# Binder variants against a DUF982 domain protein

The target is a DUF982 domain-containing protein from Phyllobacteriaceae.

Target sequence: MAASTSFARPVIVELGRAGNYRRIASAGDAAECLATTWPLSRGPRHRNAVQTCLKVLEGQRPSEDARRAFVEAAMEAEVPIAASSSSEEK

Starting minibinder: SKKYPFTDKETEEHKKSLRQLGGLVREFFGDAAEGAEKGKEFAEVVDKMSDEQVYNAWILYYLAKDAGKNGDADMAFRALRKLKKIKDEAANN

Co-folded model of the target and the binder:
């Protein structure tokens, strides 16, 4: 896993069944998740997260930007985020 | 649906990128012959894909291409396997 695309603090999301957690540890992980397991309700935060993850993979933005955008997309889609991954945003 | 963020122009550009997948597989993964055949099969079904399938497949295609460039074989294979799932779903459209 390339360090420049890795998240310093992975995001843990609950997708599908309750208790079914996924660990999102990089811009690549985030982009894969946005493309394959995302709820049908996709809005502007989803689009922004995809675009940001791709820019991080291209080396044009820091990985923290993709992490933040992914969290915003999860909140938009009402995808639960485990408290350990979101506690710093309080 | 109304919440899907694709324009028709973006969809057509993504289809063009997806049709190049066979070239990507051969170029970045060498002569993994199964990968090359899967790329050909993928190109044949692109016109059957829904707009949502095109968008999702394009993201995975980009991931596979990027992973191949950077020598990340695990991400590349994961992305290609998920692309195959979309292809199989689209073949039944």
């Amino acid at each position: 896993m390339a360090a420049s695309t890795s998240f310093a603090r992975p995001v843990i999301v609950e997708l599908g069944r309750a208790g079914n957690y996924r660990r999102i540890a990089s811009a690549g992980d985030a982009a894969e998740c946005l493309a394959t397991t995302w709820p049908l309700s996709r809005g502007p935060r989803h689009r922004n997260a995809v675009q940001t993850c791709l820019k991080v993979l291209e080396g044009q933005r820091p990985s923290e930007d993709a992490r933040r955008a992914f969290v915003e997309a999860a909140m938009e889609a009402e995808v639960p985020i485990a408290a350990s991954s979101s506690s710093e945003e309080k | 649906s109304k919440k899907y963020p694709f324009t028709d122009k973006e969809t057509e550009e993504h289809k063009k990128s997806l049709r190049q997948l066979g070239g990507l597989v051969r170029e970045f993964f060498g002569d993994a012959a199964e990968g090359a055949e899967k790329g050909k099969e993928f190109a044949e079904v692109v016109d059957k894909m829904s707009d949502e399938q095109v968008y999702n497949a394009w993201i995975l295609y980009y991931l596979a291409k990027d992973a191949g460039k950077n020598g990340d074989a695990d991400m590349a294979f994961r992305a290609l396997r998920k692309l195959k799932k979309i292809k199989d779903e689209a073949a039944n459209n």

All structures and binding effects described here are computed predictions, not experimental measurements.

## Helix 3 and the contacts on either side

The first variant, L60N, is predicted to bind more weakly than the starting design. Leu60, on binder helix 3, rests against target Ala35 and Thr36, and with asparagine there the complex cannot be modelled reliably. A polar amide probably suits this methyl-bearing patch poorly.

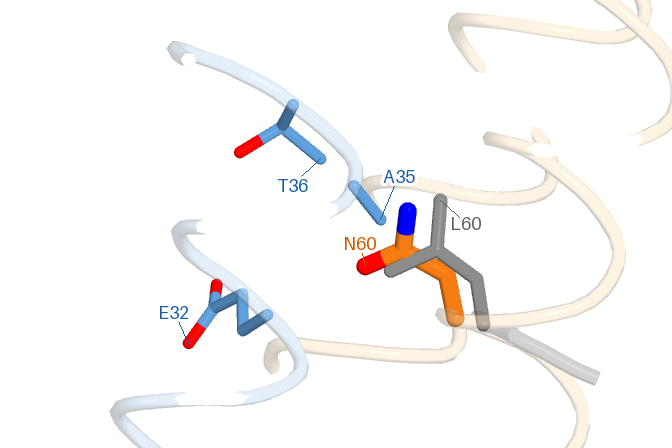
L60N overlaid on the earlier pose, with the old side chain gray, the new one orange, and target Glu32, Ala35 and Thr36 blue. Only one of the repeated predictions is pictured each time, with dashes for its possible hydrogen bonds; the text counts only contacts that most of the models share.

Combining I59M and D66I, both on helix 3, leaves predicted binding about the same. Where Asp66 only grazes target Leu57, isoleucine lies against target Leu54, Leu57 and Glu58. Met59 keeps target Ala35 and Val50 but exchanges Ala31 for His46. Elsewhere, binder Tyr4 gains contact with target Arg47 as binder Pro5 loses it. Gains and losses may cancel, and the starting design remains the current lead.

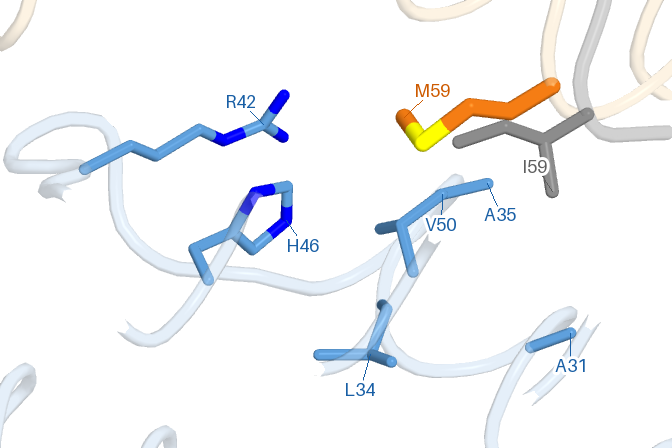
I59M among target Ala31, Ala35, His46 and Val50.

The set W58H, I59H and Y62F is expected to hurt binding. In the current lead, these helix 3 residues cover target Ala31, Ala35, Val50, Leu54 and Leu57, and Tyr62 hydrogen-bonds to target Glu58. The variant has no dependable pose. Polar histidines on so greasy a surface are a plausible cause, though the mutations cannot be separated.

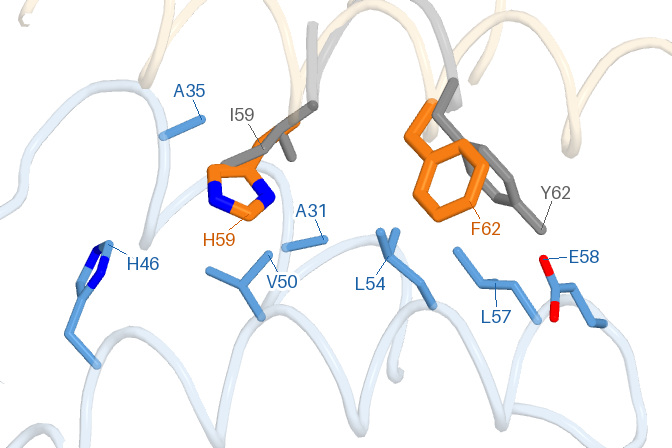
I59H and Y62F overlaid on the earlier pose, near target Ala35, Val50, Leu54 and Glu58.

K3E with R78W gives a poorer predicted binder. Lys3, in the binder's N-terminal loop, hardly reaches the target, whereas Arg78 on helix 4 forms salt bridges with target Asp29 and Glu32. The variant's placement is uncertain, but tryptophan cannot pair with those charges, which may explain the loss.

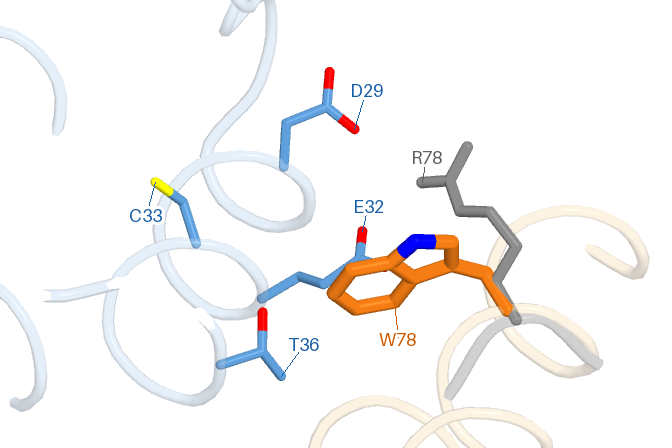
R78W overlaid on the earlier pose, beside target Asp29 and Glu32.

On its own, D66I is predicted to bind much more tightly, and this variant becomes the current lead. A carboxylate at the edge of target Leu57 gives way to a branched hydrocarbon spanning target Leu54, Leu57 and Glu58. Binder Asn70 also gains a hydrogen bond to the backbone of target Leu57, although binder Tyr55, Ile59 and Tyr62 lose some packing. Covering the leucines with a nonpolar group probably drives the gain. Since the same mutation brings no net benefit alongside I59M, methionine appears to be a liability at position 59.

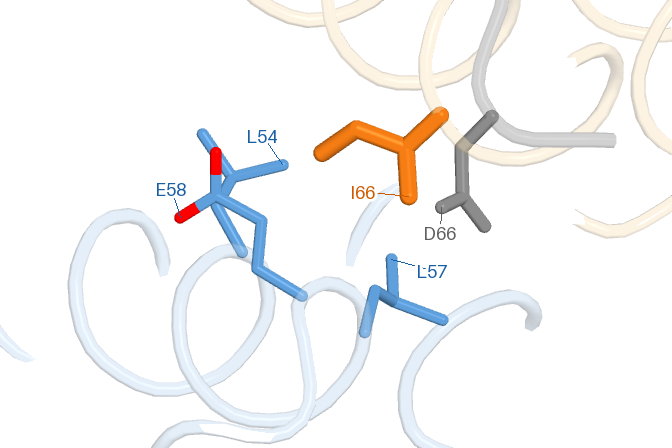
D66I facing target Leu54, Leu57 and Glu58.

Adding Y4K, Y55R and Y62L is expected to reduce affinity. In the current lead, Tyr55 and Tyr62 of helix 3 touch target His46 and Leu54, respectively. The variant docks differently: Arg55 pairs with target Asp29 and Glu32, Leu62 moves to target Ala35, and Lys4 finds no lasting partner. The new arginine may draw the binder toward the acidic patch at the expense of its original fit.

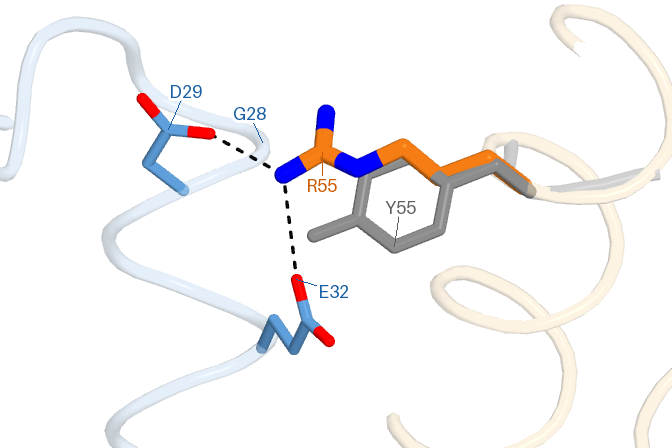
Y55R near target Gly28, Asp29 and Glu32, with the earlier binder overlaid on the new pose.

For Y4K, Y62L and I66D together, the predicted effect is strongly negative. No trustworthy pose emerges. Putting aspartate back beside target Leu54 and Leu57 probably undoes the hydrophobic cover from Ile66, and removing the binder's two tyrosines may add to the cost.

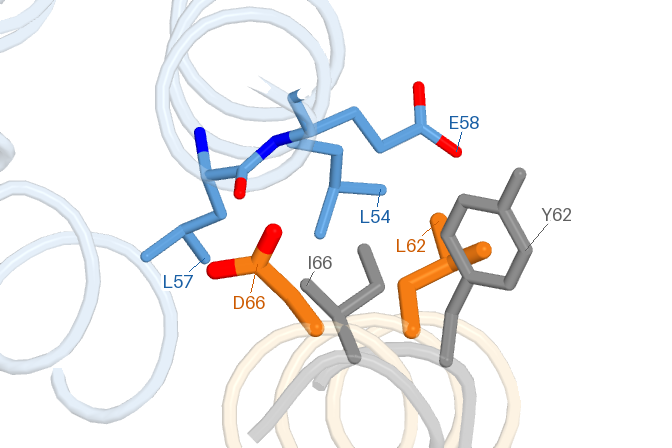
I66D and Y62L overlaid on the earlier pose, by target Leu54, Leu57 and Glu58.

## The hydrophobic face and its polar rim

W58L with K82N makes a better predicted binder, and both mutations pass into the current lead. Leu58 loses tryptophan's contact with target Leu54, and the salt bridge from binder Glu10 to target Arg47 disappears. On helix 4, Asn82 replaces lysine's salt bridge to target Glu32 with a hydrogen bond and stays against target Thr36. A short, neutral side chain may fit well there, but the contacts do not readily explain the gain.

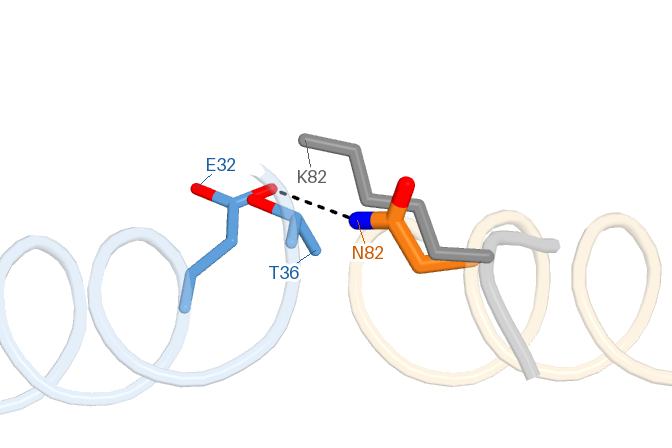
K82N beside target Glu32 and Thr36.

The variant carrying P5K, N56T and I66A is predicted to bind far more weakly. Lys5 loses the packing and backbone hydrogen bond that proline makes with target Arg47. On helix 3, Thr56 still touches target Ala35 but lacks asparagine's hydrogen bond to target Arg42, and Ala66 reaches only target Leu57. The interface thins at both ends, so any of these losses could matter.

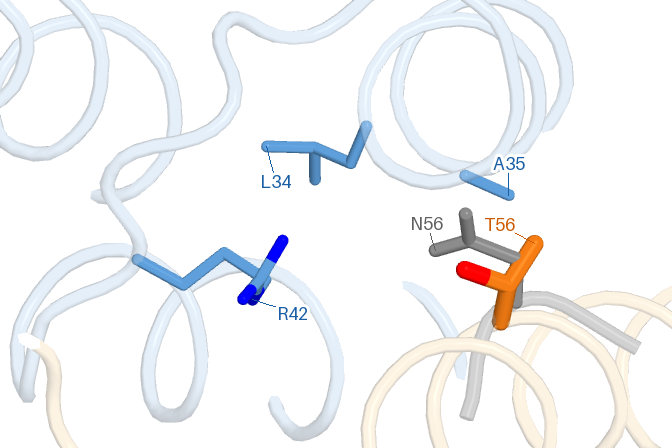
N56T with target Leu34, Ala35 and Arg42.

L63V plus I66V is expected to hurt binding greatly. Leu63, on helix 3, sits against target Ala31 and Glu32, but valine only skims the surface. Val66 keeps target Leu57 while losing Leu54 and Glu58. Each side chain is just one carbon smaller, which suggests that reach matters here as well as hydrophobicity.

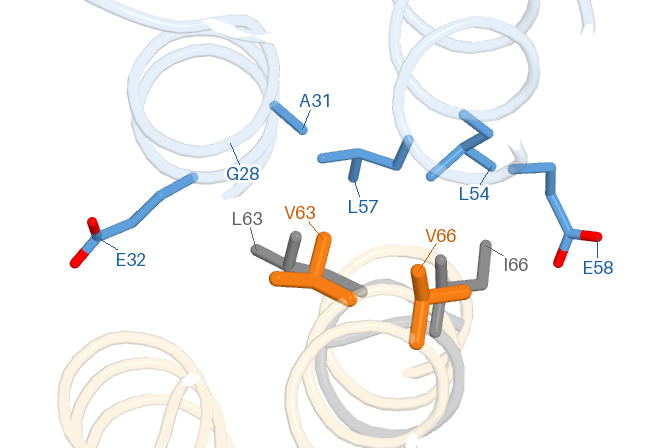
L63V and I66V opposite target Ala31, Glu32, Leu54, Leu57 and Glu58.

With E52F, I66K and R78Y, the design is a far poorer predicted binder. It cannot be placed with confidence, so the old contacts are the only guide. Binder Glu52 is peripheral, but Lys66 would bring a charge to target Leu54 and Leu57, and Tyr78 would forfeit the salt bridges to target Asp29 and Glu32.

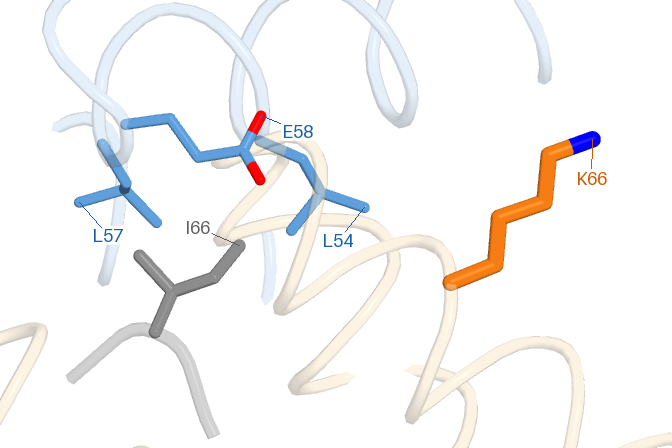
I66K overlaid on the earlier pose, against target Leu54, Leu57 and Glu58.

The predicted effect of F6P with Y62E is roughly neutral, and the pair is not kept. Phe6 in the binder's loop only brushes target Arg47, so proline has little contact to lose. Glu62 leans on target Leu54 as tyrosine does, perhaps through its methylenes, suggesting that the ring is dispensable.

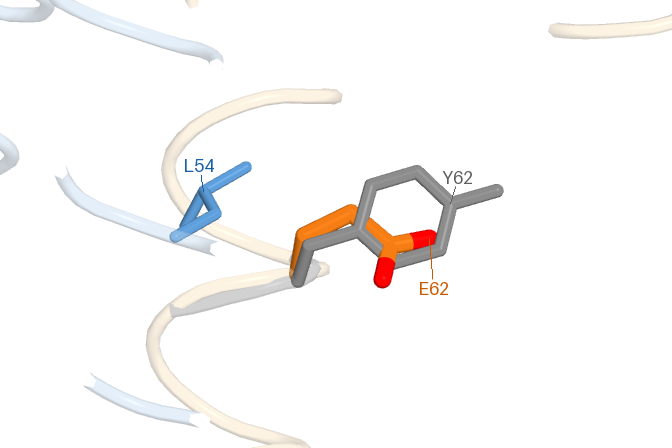
Y62E next to target Leu54.

Together, Y4E, Y55A and R78G are expected to reduce affinity. Tyr4 lies against target Gly43 and Arg47, and Tyr55 against target Arg42 and His46, hydrogen-bonding to the latter. Neither replacement holds a stable contact. Gly78 also gives up the salt bridges to target Asp29 and Glu32, so the cost may be shared across both flanks.

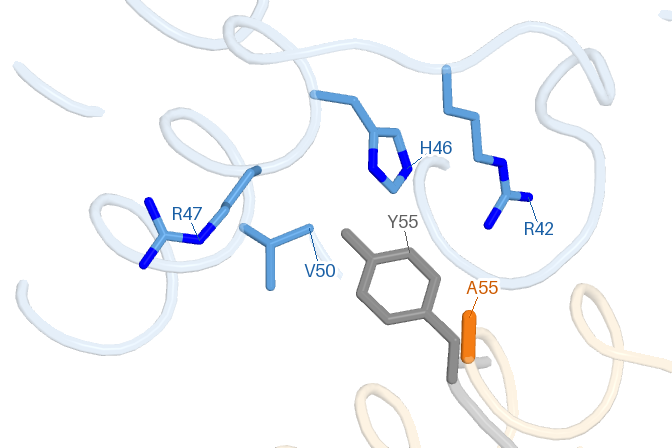
Y55A near target Arg42, His46, Arg47 and Val50.

E52M and N56M have a strongly negative predicted effect. Both add packing: Met52 settles on target Leu40 and Arg42, which glutamate scarcely reaches, and Met56 touches target Thr36 as well as Ala35. However, Asn56's hydrogen bond to target Arg42 is gone, and extra nonpolar contact may be a poor substitute for it.

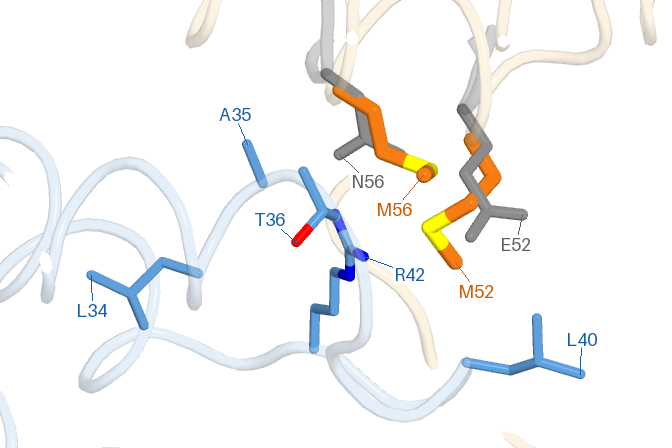
N56M and E52M alongside target Ala35, Thr36, Leu40 and Arg42.

F6P, L58W and Y62E together are expected to enhance affinity greatly, and all three enter the current lead. Trp58 regains the contact with target Leu54 that leucine lacks. Glu10 on binder helix 1 again pairs with target Arg47, although binder Tyr55 lets go of target His46. Because F6P and Y62E are neutral as a pair, the gain in this background points to tryptophan, probably through the reach of its broad ring. It also hints that the earlier W58L and K82N variant improves despite its leucine.

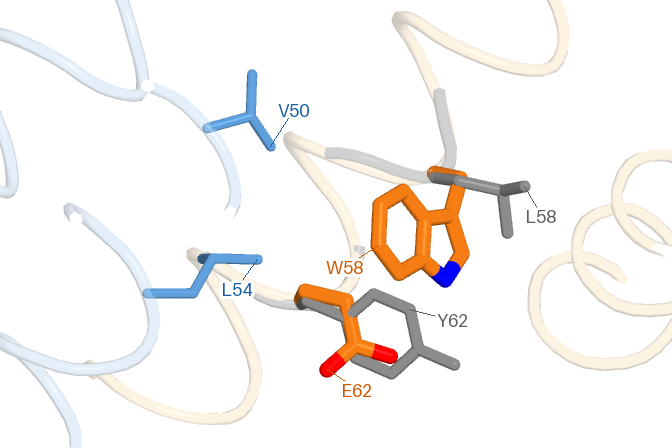
Y62E and L58W with target Val50 and Leu54.

## The acidic patch, the leucine patch and the Arg47 edge

E62S with R78Q is predicted to bind more weakly. Ser62 preserves the contact with target Leu54. Gln78 touches and hydrogen-bonds to target Glu32, but arginine's salt bridges to that residue and target Asp29 are lost. The missing positive charge is the likelier cause.

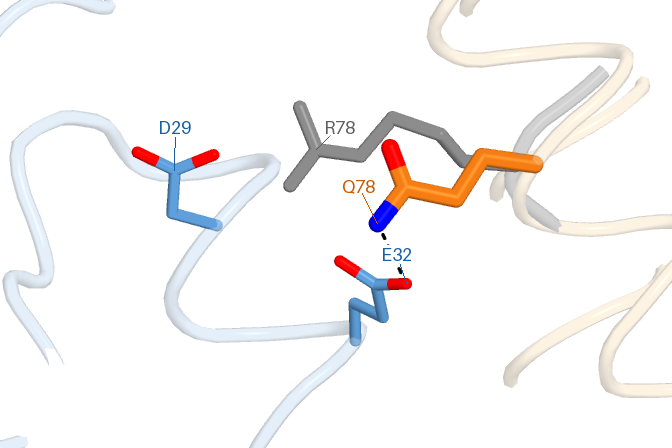
R78Q facing target Asp29 and Glu32.

Pairing I66S with R78K yields a poorer predicted binder. The small, polar Ser66 leaves the patch around target Leu57 largely uncovered. Lys78 touches target Glu32 without reproducing arginine's salt bridges, so charge alone may not suffice. Binder Lys2 also comes near target Arg47, a possible repulsion.

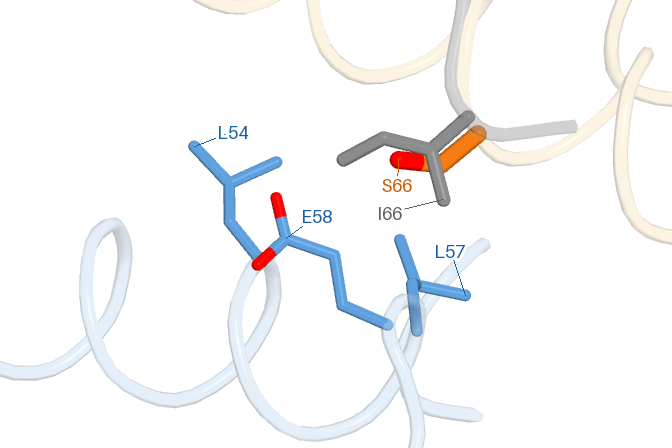
I66S beside target Leu54, Leu57 and Glu58.

K3P makes essentially no difference to predicted binding and is not carried forward. Where lysine only grazes target Arg47, Pro3 forms a backbone hydrogen bond with it. Binder Tyr4 and Tyr55 gain contacts too, while binder Lys2 approaches the like charge of that arginine. These changes may offset one another, or this edge may simply contribute little.

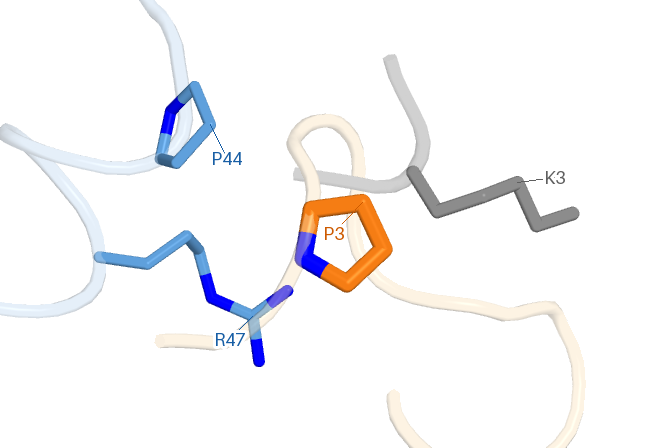
K3P near target Pro44 and Arg47.

The combination of E10W, N56D and N70I is expected to reduce affinity sharply. Asp56 turns the hydrogen bond with target Arg42 into a salt bridge, but Trp10 loses the salt bridge to target Arg47 and Ile70 loses the hydrogen bond to the backbone of target Leu57. Binder Met75 also leaves target Gly28. These losses could be responsible, as could the cost of stripping water from a carboxylate beside target Ala35.

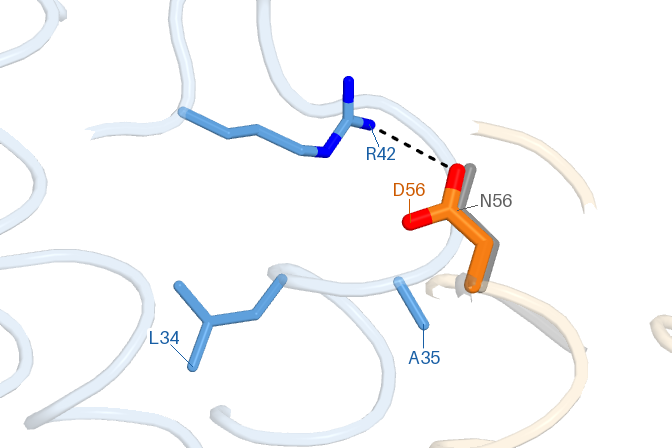
N56D among target Leu34, Ala35 and Arg42.

## The whole interface

The best design overall carries F6P, Y62E, D66I and K82N, with its original Trp58 restored. It is a far better predicted binder than the start, and its interface is modelled with confidence.

Final sequence: SKKYPPTDKETEEHKKSLRQLGGLVREFFGDAAEGAEKGKEFAEVVDKMSDEQVYNAWILYELAKIAGKNGDADMAFRALRNLKKIKDEAANN

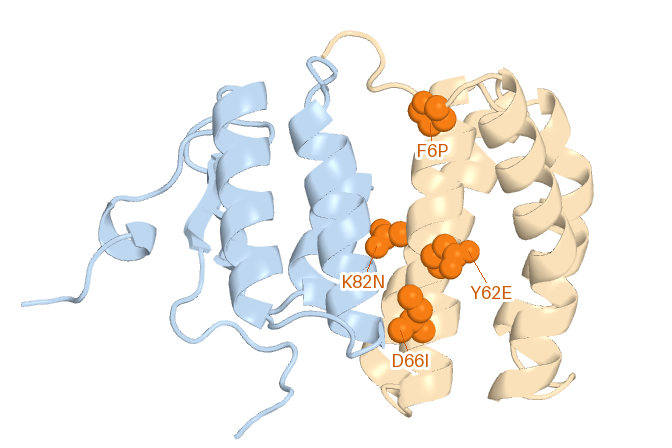
The final complex, with the target pale blue, the binder pale orange and the side chains that differ from the start as orange spheres.

The predictions favor a helix that lays sizeable nonpolar side chains across the target's helical face. The clearest cases are binder Ile66, over target Leu54, Leu57 and Glu58, and binder Trp58, on target Leu54. Binder Ile59, Leu60 and Leu63 continue that surface across target Ala31, Ala35, Thr36 and Val50. Position 62 appears to accept either tyrosine or glutamate.

Around this core, the favored designs keep specific polar partners, although the evidence comes from combined mutations. Binder Arg78 bridges target Asp29 and Glu32, and binder Glu10 pairs with target Arg47. Binder Asn56, Asn70 and Asn82 hydrogen-bond to target Arg42, the Leu57 backbone and Glu32, respectively.

The predictions argue against polar, charged or shortened side chains in the core, methionine at position 59, and replacing Arg78 or Asn56. Binder loop positions 3 and 6 tolerate proline, but extra contacts at the rim do not by themselves improve predicted affinity.